Engineer: The target is a cytoplasmic protein, or possibly one domain of it, from an unclassified Candidatus Omnitrophota bacterium. The site spans a helix and neighbouring strands, and the binder is a nanobody.

Target sequence: MVIGTLQLELRFHKPRSLKEKRVLLKSLTARIRKQFNVSIAELDGMDVWQRSRVAIAAVGRGRSSVNRNLDYVLDFIHEERQIEITKQQMELL

Starting nanobody: QVQLQESGGGLVQAGGSLRLSCAASGNIFSNNNNGWYRQAPGKEREFVAAILASGSLNYADSVKGRFTISRDNAKNTVYLQMNSLKPEDTAVYYCASMVSPYWGQGTQVTVSS

Co-folded model of the target and the binder:
Amino acid sequence: MVIGTLQLELRFHKPRSLKEKRVLLKSLTARIRKQFNVSIAELDGMDVWQRSRVAIAAVGRGRSSVNRNLDYVLDFIHEERQIEITKQQMELL
Amino acid sequence: QVQLQESGGGLVQAGGSLRLSCAASGNIFSNNNNGWYRQAPGKEREFVAAILASGSLNYADSVKGRFTISRDNAKNTVYLQMNSLKPEDTAVYYCASMVSPYWGQGTQVTVSS
């Protein structure tokens, strides 16, 4: 059994309010939950409109499959035009 | 034990190019995520580029179109080709394995105007 974690710091380019940032983040996390078999949670930045820290977790049988699944999530987020990843760290447990 | 060694930094004029190398003492790049980070004086370390286990490439917005990350699994080496360098690219550049928290000691890049 392998547990993979992915911690990200995100910067939001367009929001002009905390409400707008939360809409973008909720949209992103909902799409991630729908497309990928992962858990995702916001860890920090709930009261700041320009950034957020999030964690993503996956479980699987092997290191390669867990790494690949989290890589797909990374690629998905990197394609978002309104959101930039400013830090990314993956660990396999 | 695994060690990372960055090389290829130096002083270059704006508009110039540099190629950074990161060699590992163990086989930690094959089938793993690898990346480059940089830290300018008085600033936090920031993401620059990543090459994923799949071969997919990720870049920070500030370097897209100018920098290219690559990996040679046979040589256990990761590269960062930096073109069209700007003074704001001045920093210490670190390579890292993203699957395990191995960091190099860094290589200084200085871009003069």
């Amino acid at each position: 059994m392998v547990i993979g974690t992915l911690q990200l710091e995100l910067r939001f380019h367009k929001p002009r309010s905390l409400k707008e940032k939360r809409v973008l983040l909720k949209s992103l996390t909902a799409r991630i939950r729908k497309q990928f078999n992962v858990s995702i949670a916001e860890l920090d930045g709930m009261d700041v409109w320009q950034r957020s820290r999030v964690a993503i977790a996956a479980v699987g049988r092997g290191r390669s499959s867990v790494n690949r699944n989290l890589d797909y999530v990374l690629d998905f987020i990197h394609e978002e035009r309104q959101i930039e990843i400013t830090k990314q760290q993956m660990e396999l447990l | 034990q695994v060690q990372l060694q960055e090389s290829g930094g130096g002083l270059v004029q704006a508009g110039g190019s540099l190629r950074l190398s990161c060699a590992a003492s163990g086989n930690i790049f094959s089938n793993n995520n690898n990346g480059w980070y940089r830290q300018a004086p008085g600033k936090e370390r920031e993401f620059v580029a990543a090459i994923l286990a799949s071969g997919s490439l990720n870049y920070a917005d500030s370097v897209k179109g100018r920098f290219t990350i690559s990996r040679d699994n046979a040589k256990n080496t990761v590269y960062l080709q930096m073109n069209s360098l700007k003074p704001e690219d001045t920093a210490v550049y670190y390579c890292a394995s993203m699957v395990s928290p191995y960091w190099g000691q860094g290589t200084q890049v200085t871009v003069s105007s």

How does it sit?

Analyst: With each chain numbered sequentially, not by an antibody scheme, CDR1 and CDR2 face the target's helix around Asn67, Asp71 and Asp75. The framework and CDR3 lie along the target's strand from Glu84 to Leu92. All structures and binding effects here, however believable, are computed rather than measured.

Engineer: What does N32Y do in CDR1?

Analyst: Computed binding goes down sharply. The binder's Asn32 only grazes the target's Asn67, and with tyrosine no reliable pose emerges, so the contacts offer no explanation.

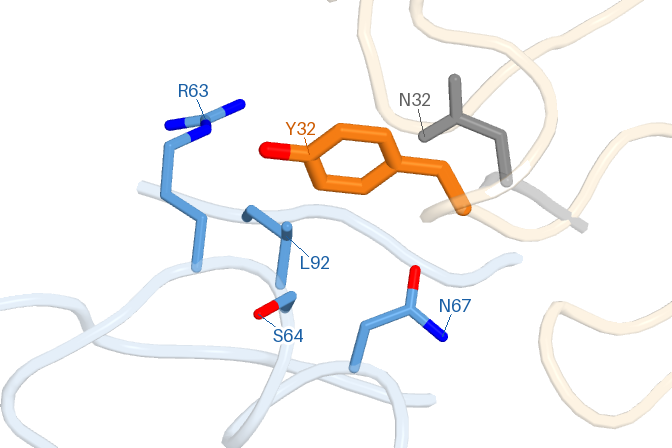
N32Y beside target Arg63, Ser64, Asn67 and Leu92, with the old side chain gray, the new one orange and target residues blue. Dashes in these pictures mark polar contacts in a single prediction; only those that persist from model to model count as bonds in the text.

Engineer: And N31D+A53L?

Analyst: This pair is predicted to be advantageous and becomes the baseline. In CDR2, Ala53 hardly reaches the helix, whereas leucine rests against the target's Ser64 and Asn67, and its backbone hydrogen-bonds to Asp71. The binder's Asp31 has no steady contact. Better packing is a plausible cause, though neither change is isolated.

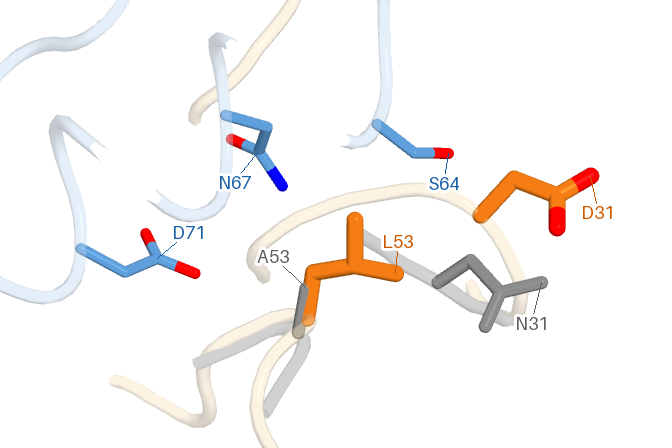
N31D+A53L with target Ser64, Asn67 and Asp71.

Engineer: What about S54R+S56T, both in CDR2?

Analyst: It is predicted to be severely damaging. In the baseline, the backbone of Ser54 hydrogen-bonds to the target's Asp71, and Ser56 bonds to Asp75. The variant has no dependable pose, and neither change can be singled out.

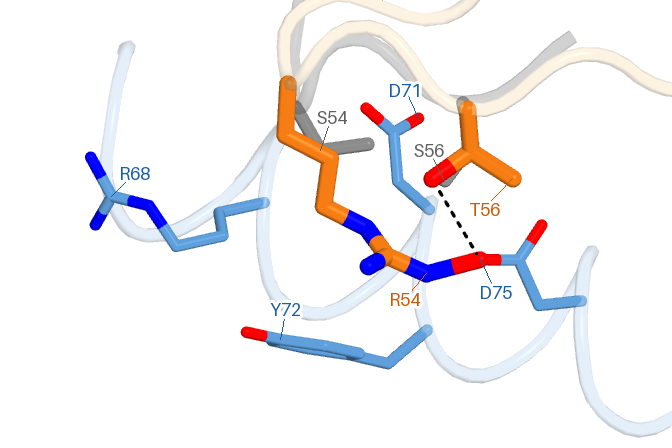
S54R+S56T with target Arg68, Asp71, Tyr72 and Asp75.

Engineer: Suppose the pair is N33T+S54R.

Analyst: Computed binding again goes far down. The binder's Asn33 hydrogen-bonds to the target's Asn67 and Asp71, but what replaces those bonds is unknown because the variant's placement is uncertain.

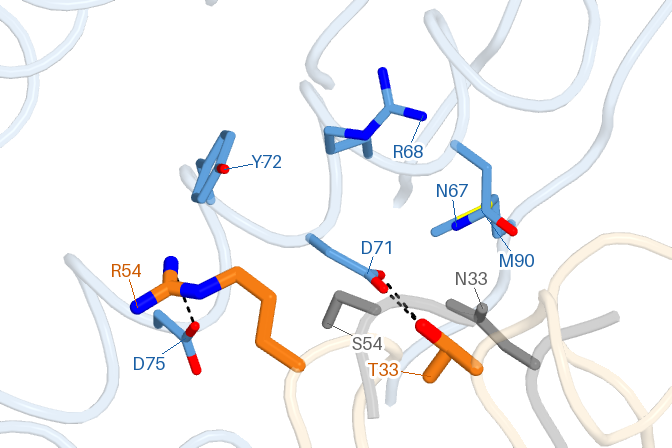
N33T+S54R with target Asn67, Arg68, Asp71, Tyr72, Asp75 and Met90.

Engineer: How does N32Y+N33T+S56T fare?

Analyst: Computed binding goes up, giving a new baseline. The binder's Tyr32 trades a hydrogen bond to the target's Arg63 for packing along Arg63, Ser64 and Asn67. Thr33 still bonds to Asn67 and Asp71 and adds contact with Met90, while Thr56 keeps the Asp75 bond and leans on His78. Threonine offers both a hydroxyl and a methyl, which may suit these partly polar spots. The pose also shifts, and framework Glu44 loses its salt bridge to the target's Lys87. Each change appeared earlier in a losing variant, so context evidently matters.

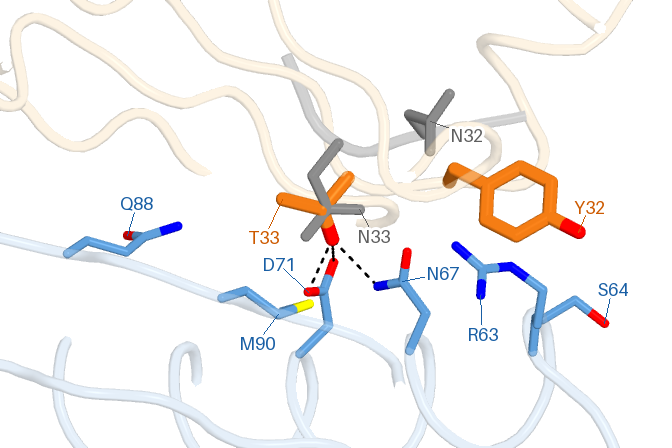
N32Y and N33T with target Arg63, Ser64, Asn67, Asp71, Gln88 and Met90.

Engineer: Where does L52R+L53D+S54G take us?

Analyst: To much lower computed binding, with no trustworthy pose. The baseline's Leu52 packs against the target's Asp71 and Leu74, Leu53 against Arg68 and Asp71, and Ser54 now bonds to Asp75. Swapping both leucines for charges and removing the hydroxyl may undo CDR2's fit.

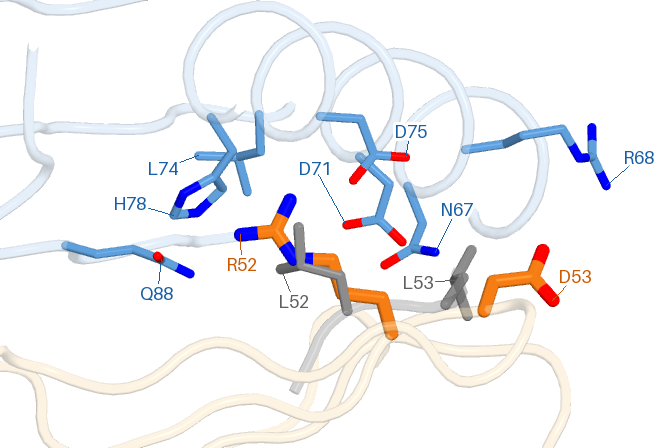
L52R and L53D with target Asn67, Arg68, Asp71, Leu74, Asp75 and His78.

Engineer: What is the effect of D31N+S54T?

Analyst: It is predicted to be damaging. The binder's position 31 stays at the fringe, while Thr54 keeps the bond to the target's Asp75 and adds packing on Tyr72 and Asp75. These contacts don't account for the decline.

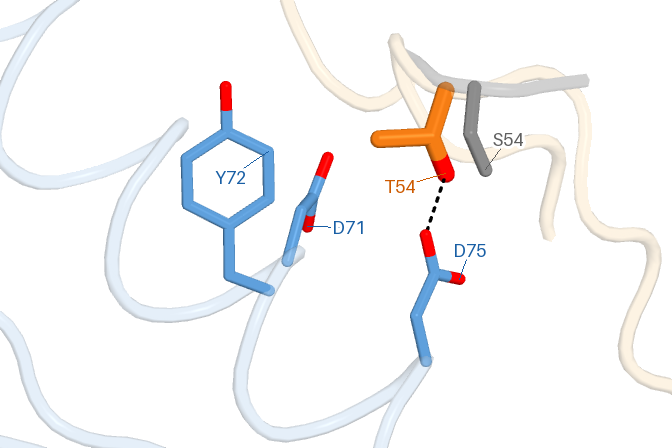
S54T with target Asp71, Tyr72 and Asp75.

Engineer: And S54R by itself?

Analyst: Computed binding goes up, and Arg54 joins the baseline. Serine's hydrogen bond to the target's Asp75 becomes a salt bridge, and the long side chain lies against Tyr72. Threonine reached Tyr72 too, so the charge pairing may be what helps. The earlier losses involving S54R came with other changes and before the pose shifted.

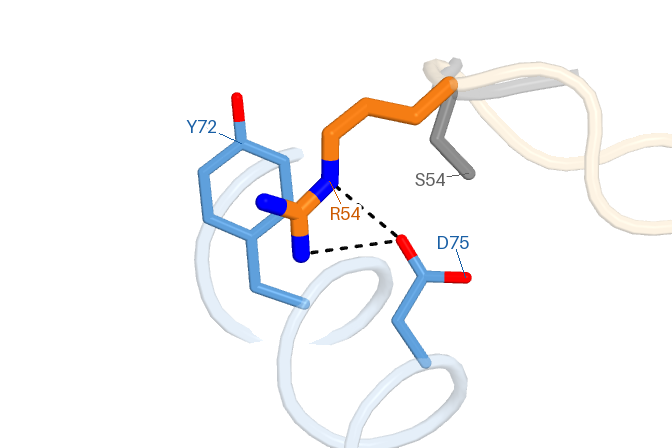
S54R with target Tyr72 and Asp75.

Engineer: What comes of T33S+L53Y+T56K?

Analyst: A steep drop in computed binding, and no settled pose. The binder gives up the threonines that touch the target's Met90 and His78, and puts a bulky ring where leucine fits against Arg68 and Asp71. Any of these could be responsible.

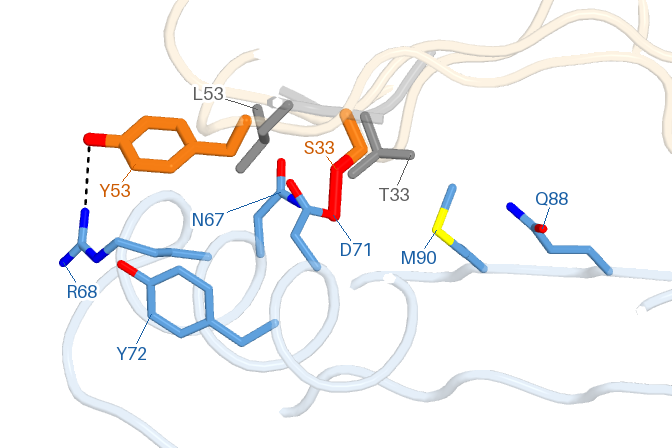
T33S and L53Y with target Asn67, Arg68, Asp71, Tyr72, Gln88 and Met90.

Engineer: How about R54H+Y59H+S100I?

Analyst: The prediction is that it is highly damaging, with the binder's position left unresolved. Its Tyr59 in CDR2 and Ser100 in CDR3 only brush the target. Histidine is shorter than arginine and mostly neutral, so losing the salt bridge to the target's Asp75 is a reasonable suspect.

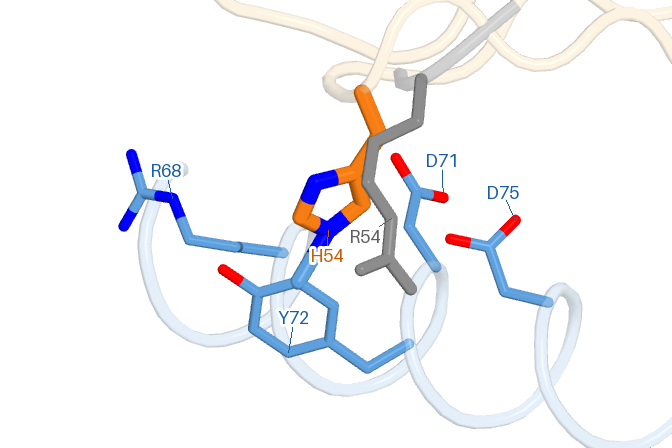
R54H with target Arg68, Asp71, Tyr72 and Asp75.

Engineer: In CDR3, what does M98T+V99G do?

Analyst: It is predicted to be advantageous, and both changes carry forward. Like methionine, Thr98 makes a backbone bond to the target's Arg63 and packs on Met90 and Leu92. It loses Glu91 but turns packing on Asn67 into a hydrogen bond. Gly99 replaces a valine that scarcely touches the target, and the binder's Tyr32 now reaches Leu92. The new bond or a more flexible loop could explain the gain.

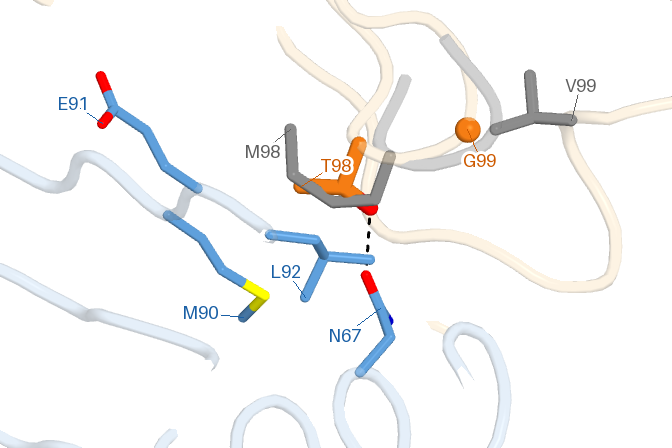
M98T+V99G with target Asn67, Met90, Glu91 and Leu92.

Engineer: What happens with L52R alone?

Analyst: Computed binding goes down heavily. Leucine packs on the target's Leu74, and arginine keeps that contact while forming salt bridges with Asp71 and Asp75. However, the binder's Thr33 loses its bond to Asp71, and Tyr32 comes away from Ser64 and Asn67. The new charge seems to cost more in CDR1 than it earns.

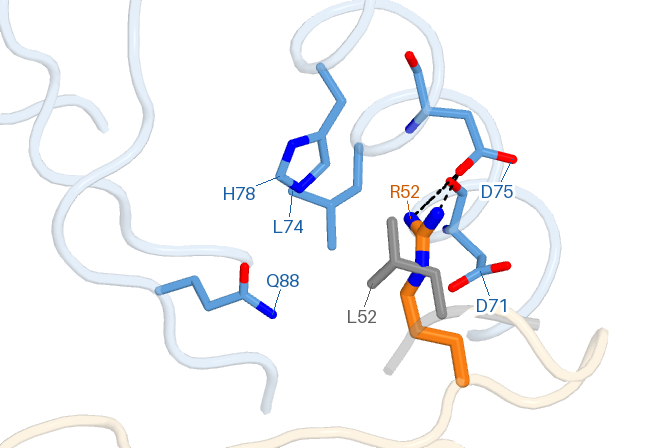
L52R with target Asp71, Leu74, Asp75, His78 and Gln88.

Engineer: And Y32S+L53H+N58T?

Analyst: That is predicted to be very damaging, and no convincing pose is found. It removes the binder's broad Tyr32 ring, makes position 53 polar, and replaces CDR2's Asn58, which hydrogen-bonds to the target's His78 and Gln88. Their separate costs are unknown.

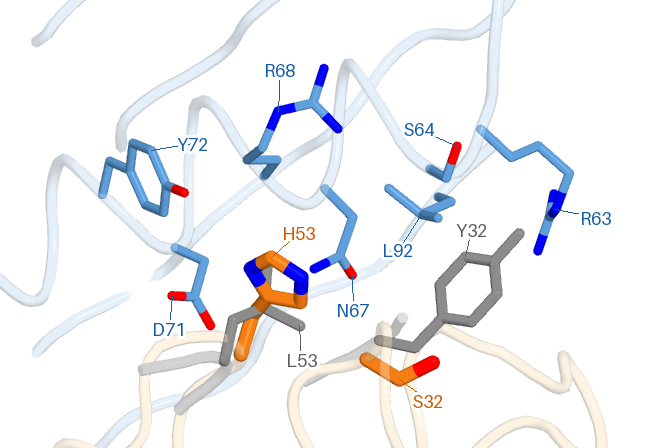
Y32S and L53H, laid onto the earlier design's pose, with target Arg63, Ser64, Asn67, Arg68, Tyr72 and Leu92.

Engineer: What of Y32E+L53V?

Analyst: Down goes computed binding, by a wide margin and without a credible pose. Glutamate might pair with the target's Arg63, but it lacks tyrosine's flat packing surface, and valine has less reach than leucine toward Arg68. Lost packing is a possible cause.

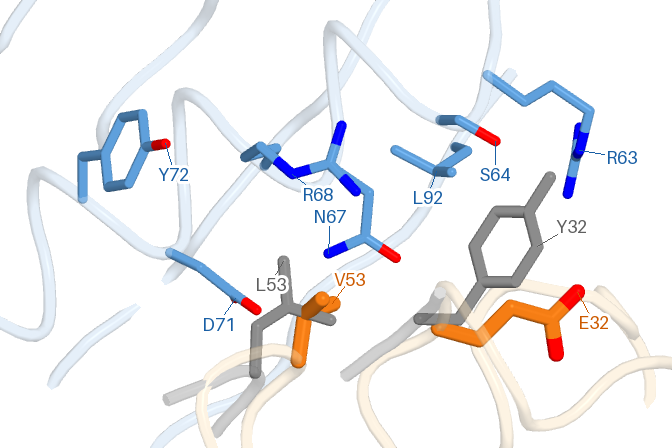
Y32E+L53V with target Arg63, Ser64, Asn67, Arg68, Asp71 and Leu92.

Engineer: How does L53I compare?

Analyst: Computed binding goes down. Isoleucine keeps leucine's contacts with the target's Arg68 and Asp71 and adds Asn67, but the binder's Tyr32 loses Ser64 and Asn67. Branching closer to the backbone may disturb how the two loops share the helix.

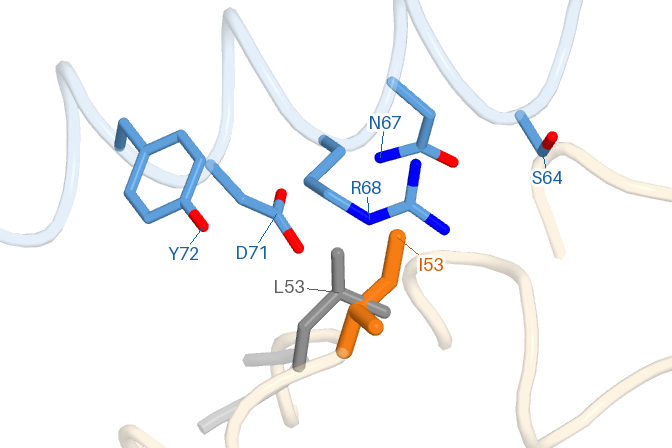
L53I with target Ser64, Asn67, Arg68, Asp71 and Tyr72.

Engineer: And L52M+R54L+Y59A?

Analyst: The combination is predicted to be strongly damaging. The binder's Met52 still packs on the target's Leu74 and adds Asp71, and position 59 remains marginal. Leu54 keeps Tyr72 but cannot form the Asp75 salt bridge. That is the clearest loss, although it isn't isolated.

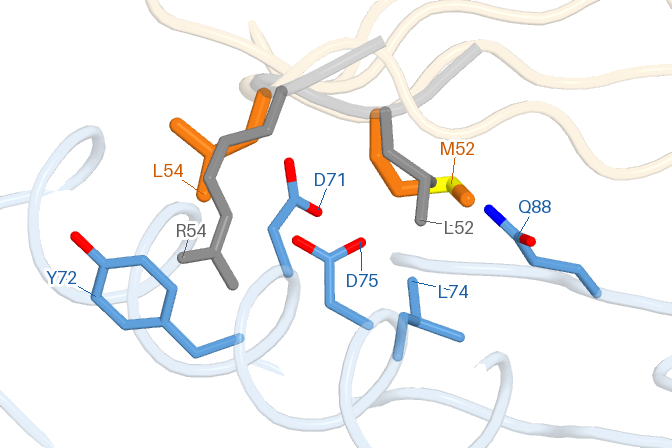
L52M and R54L with target Asp71, Tyr72, Leu74, Asp75 and Gln88.

Engineer: Which design comes out best overall?

Analyst: The baseline from the M98T+V99G round, carrying N31D+N32Y+N33T+A53L+S54R+S56T+M98T+V99G. Its computed binding is far above the start's, and its interface is modelled with confidence.

Final nanobody: QVQLQESGGGLVQAGGSLRLSCAASGNIFSDYTNGWYRQAPGKEREFVAAILLRGTLNYADSVKGRFTISRDNAKNTVYLQMNSLKPEDTAVYYCASTGSPYWGQGTQVTVSS

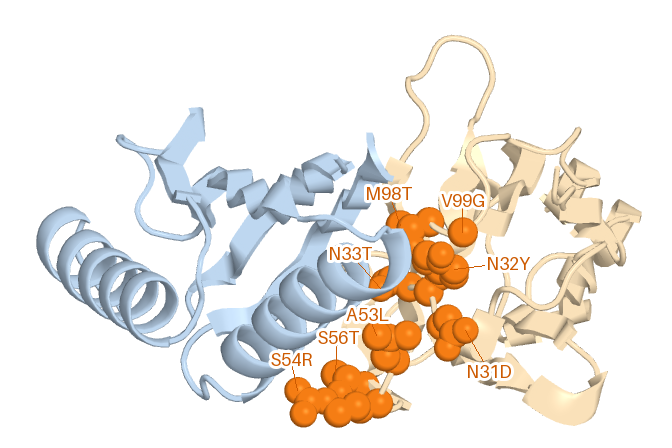
The whole final complex, with the target pale blue, the binder pale orange and side chains that differ from the start as orange spheres.

Engineer: So what does this target want from a binder?

Analyst: The predictions favor close packing along the helix, with well-placed polar groups. On the binder, that means tyrosine at 32 across the target's Arg63, Ser64 and Asn67, leucine at 52 against Leu74, leucine at 53 against Arg68 and Asp71, and arginine at 54 paired with Asp75. Threonines at 33, 56 and 98 combine packing with hydrogen bonds to Asn67, Asp71 or Asp75, though each arrived alongside other changes.

The binder's Asn58 links the target's His78 and Gln88. Framework Tyr37 and Phe47 hold the strand around Gln88, while Asp61 and Lys64 pair with the target's Arg11 and Glu84. Those framework positions were never varied.

The predictions weigh against arginine at 52, isoleucine at 53, and probably giving up the ring at 32 or the charge at 54. Above all, they discourage adding contacts in CDR2 that pull CDR1 away from the helix.